Changing a nanobody at its interface with an aspartyl protease

The target was an aspartyl protease from Adonisia turfae, and the sequence used may represent a single domain of it.

Target sequence: MAKDSTVAVATAPVAATATGVARVPIIQRRGGTPVIAVNFNGRRYPMILDTGASHTHITRAMANDLGINVVGQASVATASNSRAVVDVGYVESISVGNITHRNLPVSIGDAVPIGLLGNDVYKNFDVILQVNSVEFRPR

The binder was a nanobody (VHH) of 116 residues, numbered here sequentially rather than by an antibody scheme.

Starting design: QVQLVESGGGLVQPGGRLRLSCAASGFPFSWADMQWYRQSPGTERELVAAIAALGDGTDYGDSVKGRFTISRDNAKTTVYLEMNSLKPEDTATYYCSALVFNKNYWGRGTQVTVSS

Modelled complex:
Amino acid sequence: MAKDSTVAVATAPVAATATGVARVPIIQRRGGTPVIAVNFNGRRYPMILDTGASHTHITRAMANDLGINVVGQASVATASNSRAVVDVGYVESISVGNITHRNLPVSIGDAVPIGLLGNDVYKNFDVILQVNSVEFRPR
Amino acid sequence: QVQLVESGGGLVQPGGRLRLSCAASGFPFSWADMQWYRQSPGTERELVAAIAALGDGTDYGDSVKGRFTISRDNAKTTVYLEMNSLKPEDTATYYCSALVFNKNYWGRGTQVTVSS
Repeated sequence: MAKDSTVAVATAPVAATATGVARVPIIQRRGGTPVIAVNFNGRRYPMILDTGASHTHITRAMANDLGINVVGQASVATASNSRAVVDVGYVESISVGNITHRNLPVSIGDAVPIGLLGNDVYKNFDVILQVNSVEFRPR
Repeated sequence: QVQLVESGGGLVQPGGRLRLSCAASGFPFSWADMQWYRQSPGTERELVAAIAALGDGTDYGDSVKGRFTISRDNAKTTVYLEMNSLKPEDTATYYCSALVFNKNYWGRGTQVTVSS
């Protein structure tokens, strides 16, 4: 019987759904990288659009604000042969433009001052960076 | 329910090749560290290959380095083991394993037999 693991791990993320092409405003830039607004459980948060991140990361302040509990940890192999451990929780709903995910696992921590929107959210989309917006086109 | 289903095992001659697949479901695959282990009767399971979920990185047991390659396809939620230059010593049951949020899950295994 998979008691605790069923609660924490048994739920696969619901597949993203998309309707057409969406253009999302860039609200600022950090080091040249776009920051866009992303809805988490219906609330807007600034997120760095980080095409180098495979998984979405939220700050501990965001997790507290959203009521997200840590359900486990994940480890990350780094180029320096160290392994970092990050807390993980589930977000009930994430949406940005025409992209919606439910039950998405995210890492939680304070490595950066705002969250990072990773490839796990837009992997099925072409991402087109424009001067003042980001366009998400379904593949 | 977590499922890990290995396939691709069989009988092969020394020097031959096989490709093992492990189809996964019931957990967030892209967050899982994936491994292949093997076990011969009367021995403990030994690590064959591992591939990290986050960041990059693969690791191999010393006896298979240069001959085996682990890879993953997150879109198909599948991990692979390419086995080349097979030796009789590679004969074992091969198990797929997933480490997800500090919990280990195991497949039922697939038999690989290397014999003339």

The target site combined strand residues, including V71 to V76, V88, Y90 and P105 to S107, with loop residues such as H55, A77 and R83. Much of this surface was nonpolar, but it also offered backbone groups for hydrogen bonding and the positive charge of R83. All the complexes described here were modeled, and every binding outcome is a prediction drawn from them rather than a measurement.

In the starting design, the binder's W31 in CDR1 lay against target H55, A74, V88 and P105 to S107. Nearby, binder P28 touched target P105, S30 hydrogen-bonded to target H55, and D33 formed a salt bridge with target R83. Binder L54 in CDR2 and F101 in CDR3 added further packing. Each design made one change to the running best, which at first was this starting sequence.

The change F101K, in CDR3, was predicted to impair binding severely. The phenylalanine had packed against target V88, Y90 and P105, whereas the lysine design could not be placed on the target with confidence. A flexible, charged side chain was probably a poor substitute for a flat ring on this nonpolar patch.

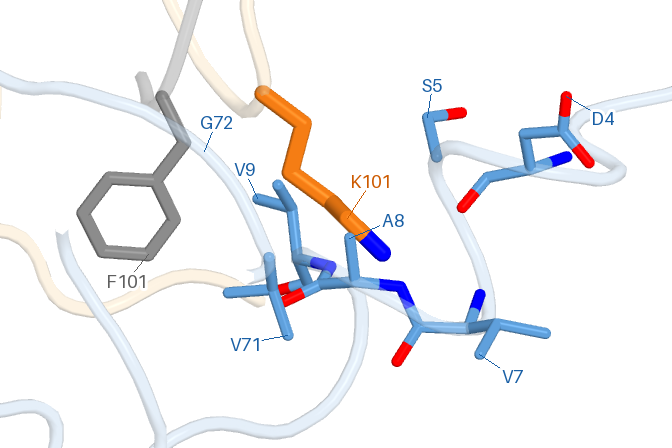
F101K overlaid on the earlier pose near target V71 and G72, with the old side chain in gray, the new one in orange and target residues in blue. Here and below, any dashes link polar atoms that lie close in one sampled model; the text follows the consensus of the predictions, so the two can differ.

P28M, in CDR1, was also predicted to impair binding greatly. The proline had rested on target P105, and no reliable pose emerged with methionine. Both residues are nonpolar, but proline also restricts the backbone, so the change may have loosened the loop that presented W31.

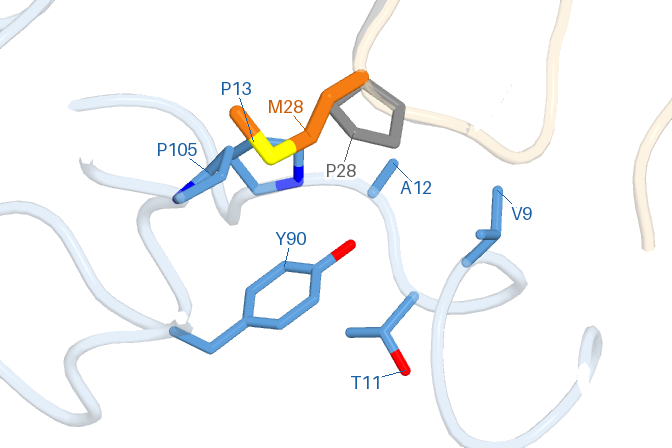
P28M overlaid on the earlier pose near target Y90 and P105.

For F101V, the prediction was a large impairment of binding, with the nanobody's position left uncertain. Valine preserved the hydrophobic character of the position, but it was probably too short to cover target V88, Y90 and P105 as the ring had.

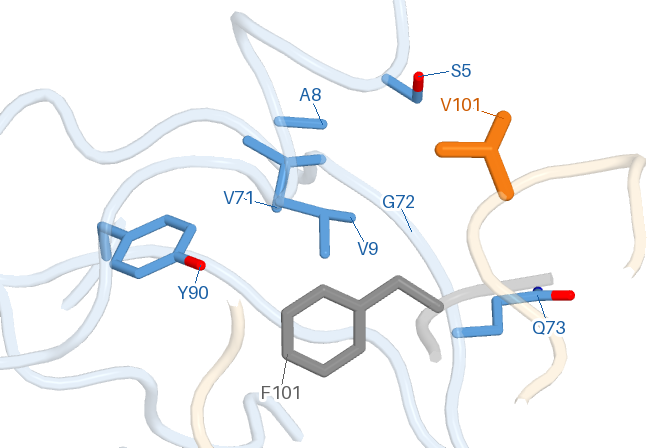
F101V overlaid on the earlier pose near target V71, G72 and Y90.

K103D, in CDR3, was predicted to impair binding sharply. The lysine had made no stable contact with the target, so the contacts did not explain why the aspartate design lacked a dependable pose. Reversing the charge may have altered the loop's shape or its longer-range electrostatics.

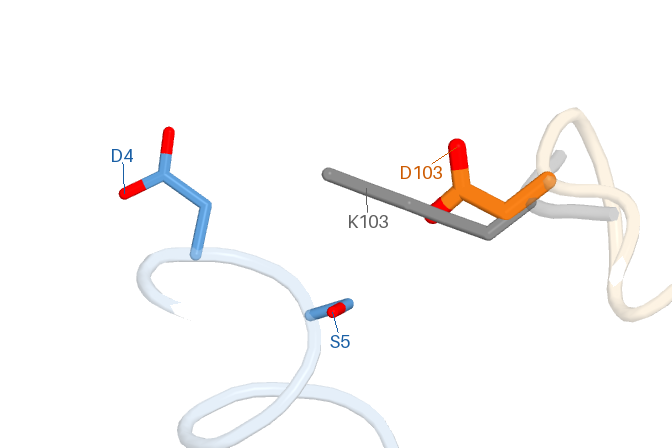
K103D overlaid on the earlier pose near target D4 and S5.

With F101Y, binding was predicted to be heavily impaired, and the model settled on no convincing arrangement. Tyrosine differs from phenylalanine only by a hydroxyl group. The result suggested that the patch around target V88, Y90 and P105 lacked either the room or a hydrogen-bonding partner for it.

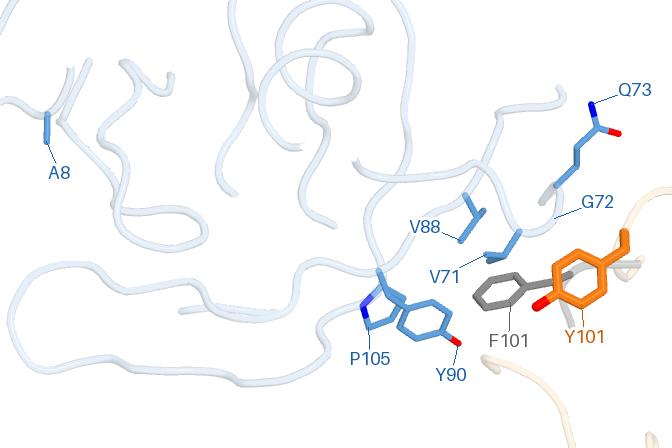
F101Y with target V71, V88, Y90 and P105.

Y105Q, at the end of CDR3, was predicted to impair binding severely and left the pose unresolved. The binder's tyrosine had no persistent target contact to lose. Its ring may instead have supported the CDR3 loop, although the contacts could not establish this. The starting design remained the running best.

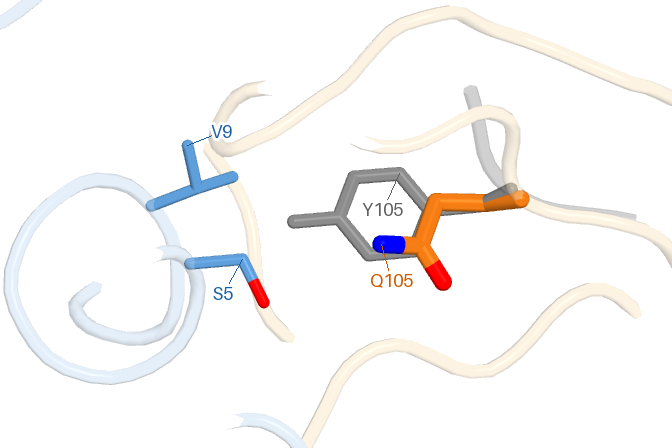
Y105Q overlaid on the earlier pose near target S5 and V9.

A52V, in CDR2, was predicted to improve binding. The alanine had made no lasting contact, whereas valine packed against target S75 and R83. Its two extra methyl groups probably filled space beside the strand and the arginine side chain. Elsewhere, binder F101 gained contact with target V71, and binder N102 formed a hydrogen bond to the backbone of target Q73, although the salt bridge from binder D33 to R83 was lost. This design became the running best.

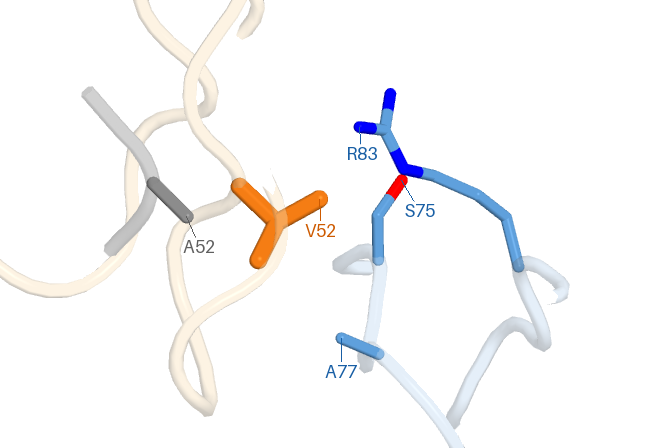
A52V with target S75, A77 and R83.

On that background, N102Q in CDR3 was predicted to impair binding. Asparagine had hydrogen-bonded to the backbone of target Q73, but glutamine only packed against G72. The two residues carry the same amide, so the extra methylene probably moved it out of position for the bond. Asparagine was retained.

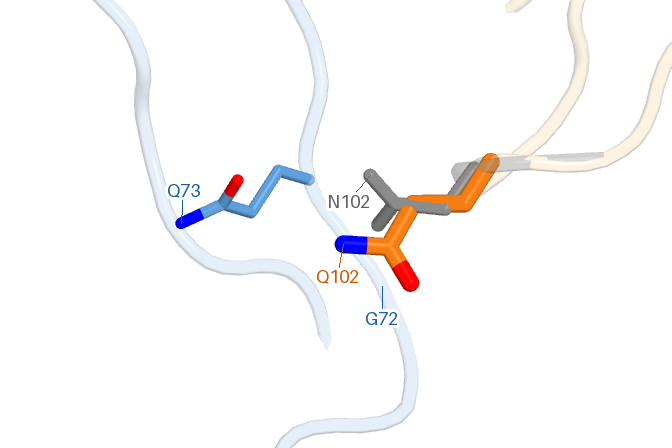
N102Q with target G72 and Q73.

G57V, in CDR2, was predicted to leave binding about the same. Glycine had only grazed target A77 and R83, and valine made no consistent contact. Binder L54 also lost its packing on target H55 and V76 and its backbone hydrogen bond with A77. The contacts did not explain why these losses had so little effect, and the change was not carried forward.

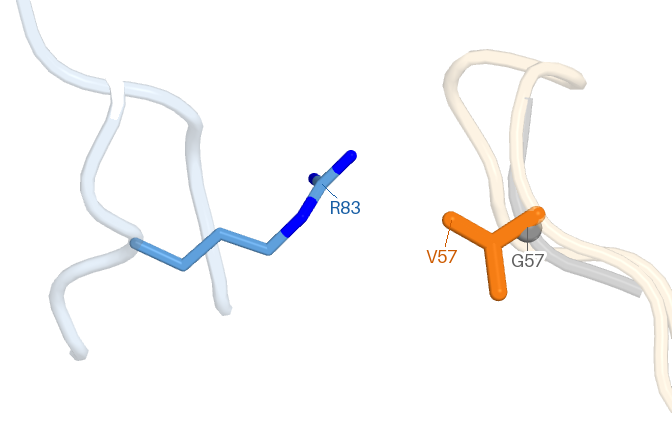
G57V near target R83, with the old binder overlaid on the new pose.

F101L was predicted to impair binding greatly. In the running best, the phenylalanine lay across target V71, G72, V88, Y90 and P105, but leucine yielded no trustworthy pose. Leucine is large and hydrophobic, which suggested that the flat shape of the ring mattered as well as its nonpolar character.

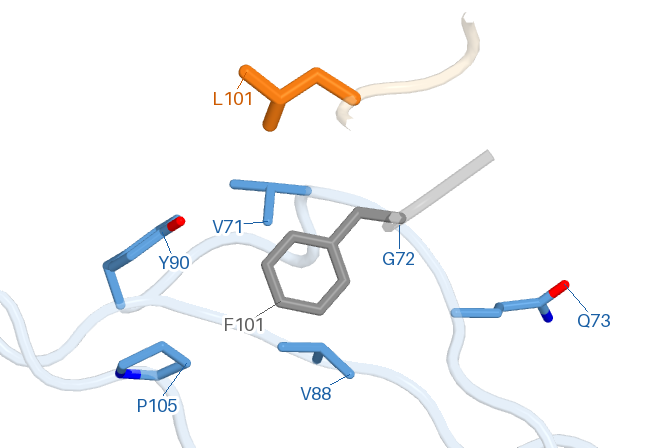
F101L overlaid on the earlier pose near target V71, V88, Y90 and P105.

A large impairment of binding was likewise predicted for F101I, whose placement on the target was uncertain. Isoleucine branches next to the backbone and presumably could not lie across the same patch as the ring did. The A52V design remained the running best.

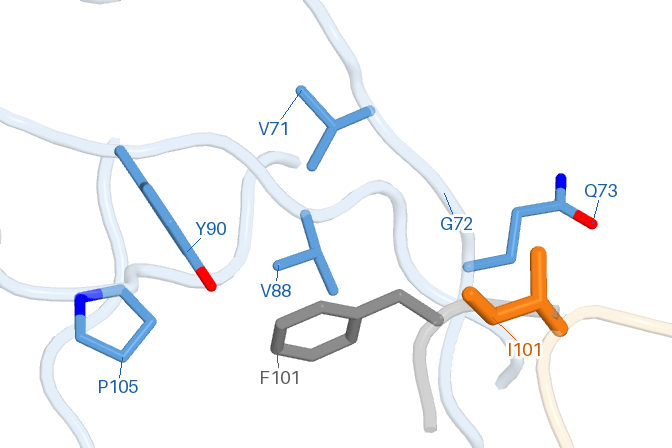
F101I with target V71, V88, Y90 and P105.

L54F, in CDR2, was predicted to improve binding. Leucine had packed on target H55 and V76, with backbone hydrogen bonds to S75 and A77. Phenylalanine kept that packing and extended it to target S54, while its backbone bonded to R83 instead. Binder S30 lost its hydrogen bonds to H55, and binder N102 switched from the backbone of target Q73 to its side chain. The broader ring probably covered enough extra surface to outweigh the lost bonds. The new running best carried A52V/L54F.

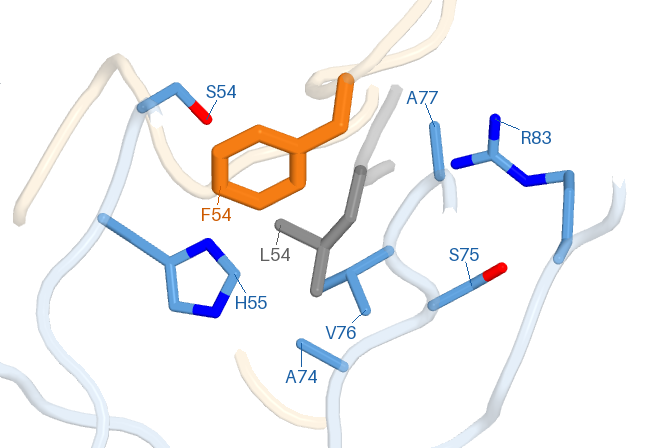
L54F with target S54, H55, V76 and R83.

F101S was predicted to impair binding severely. The ring had now been resting on target G72, V88 and Y90, and with serine no credible pose was found. A small polar side chain would have left most of that surface uncovered, consistent with a need for phenylalanine's size and shape.

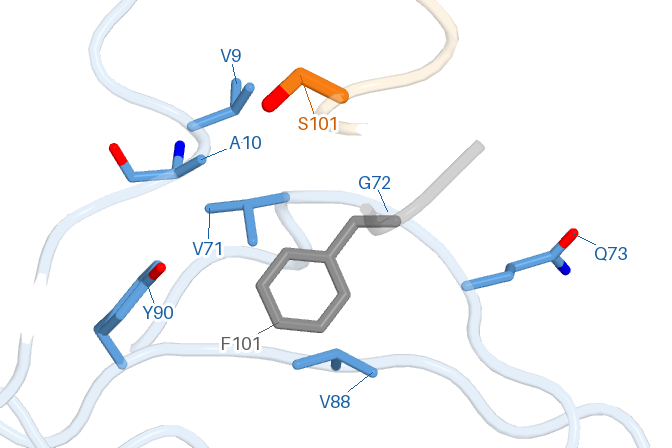
F101S overlaid on the earlier pose near target G72, V88 and Y90.

For F27R, in CDR1, the model predicted a large impairment of binding. Phenylalanine had only brushed target A10, T11 and A12. With arginine the nanobody shifted on the target, and the new side chain made only slight contact with Y90. Such light contacts did not readily account for the effect, so F27 may have served mainly to shape CDR1.

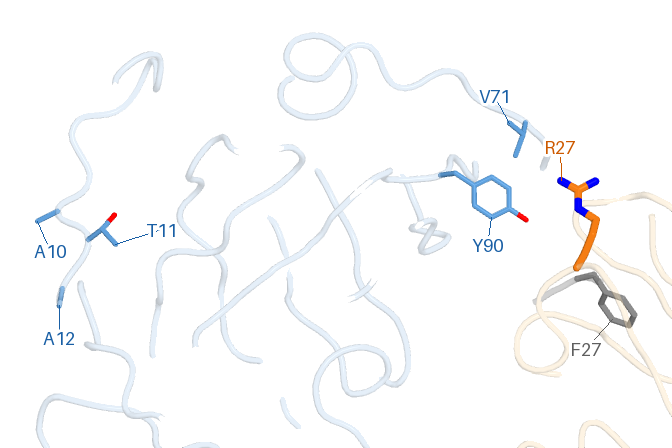
F27R with target A10, T11, A12 and Y90.

F27W, too, was predicted to impair binding greatly. The nanobody again moved, and tryptophan merely skimmed target Y90. Binder D33 gained a hydrogen bond to target S75 and a salt bridge with R83, and binder F54 gained a backbone bond with A77. However, F54 lost its packing on target S54 and its bond to R83, and binder W31 lost contact with A74. Since neither a charged residue nor a larger aromatic one was tolerated, position 27 probably depended on the particular fit of phenylalanine.

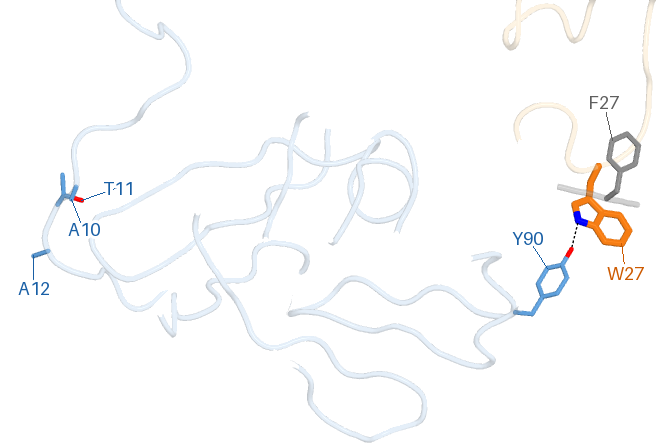
F27W with target A10, T11, A12 and Y90.

Y105N was predicted to impair binding sharply. In the running best, the binder's tyrosine packed on target A10, and the asparagine design had no well-defined pose. Glutamine had fared similarly when there was no steady contact to lose, so both amides may have deprived CDR3 of support from the ring. The A52V/L54F design stayed in place.

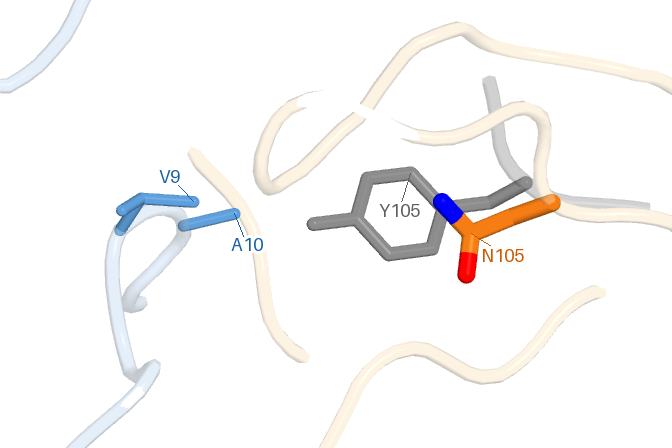
Y105N overlaid on the earlier pose near target V9 and A10.

D33E, in CDR1, was predicted to improve binding. Aspartate no longer made a stable target contact in the running best, whereas glutamate formed a salt bridge with R83. The extra methylene probably gave the same negative charge the reach it needed. Binder V52 gained packing on target S75 and V76, and binder A53 formed a backbone hydrogen bond with S75. These gains appeared to outweigh the loss of the bonds from binder F54 to R83 and from binder N102 to the Q73 side chain. The change was kept.

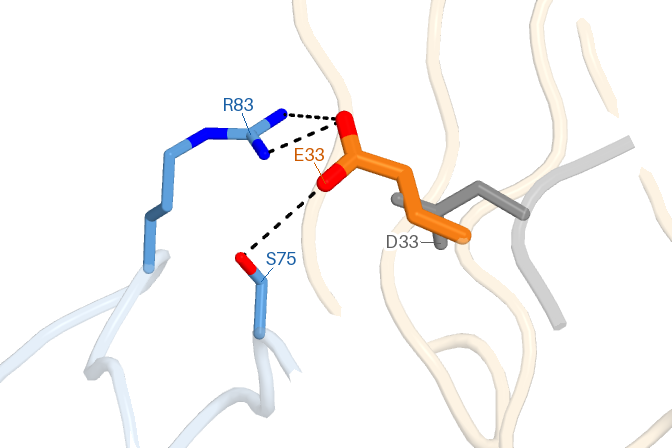
D33E with target S75 and R83.

The best design overall carried D33E/A52V/L54F and was predicted to bind far better than the starting nanobody, with a confidently modeled interface.

Final design: QVQLVESGGGLVQPGGRLRLSCAASGFPFSWAEMQWYRQSPGTERELVAAIVAFGDGTDYGDSVKGRFTISRDNAKTTVYLEMNSLKPEDTATYYCSALVFNKNYWGRGTQVTVSS

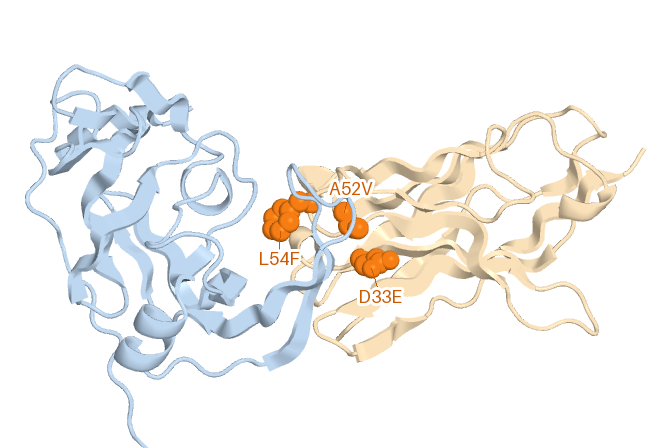
The final complex, with the target in pale blue, the binder in pale orange and the side chains that differ from the start as orange spheres.

The predictions favored a binder that covered the target's nonpolar surface with well-fitted rings. Phenylalanine at binder position 101 lay over target V71, G72, V88, Y90 and P105, and none of the charged, polar, aliphatic or aromatic alternatives tried could replace it. W31, which was never varied, covered the adjoining surface from target H55 to S107, while proline was preferred to methionine at position 28, against target P105. In CDR2, the predictions favored a small branched side chain at position 52, against target S75, V76 and R83, and an aromatic ring at position 54, against target S54, H55 and V76.

Among the polar contacts, the models favored the longer acid at binder position 33 to reach target R83, which also paired with binder D59 in the final complex. They favored the shorter amide at position 102 for bonding to the backbone of target Q73, and the backbone of binder A53 bonded with that of target S75. The predictions argued against replacing F101 or P28, and against the changes tried at F27, K103 and Y105, which were predicted to impair binding greatly even though those binder residues touched the target little or not at all.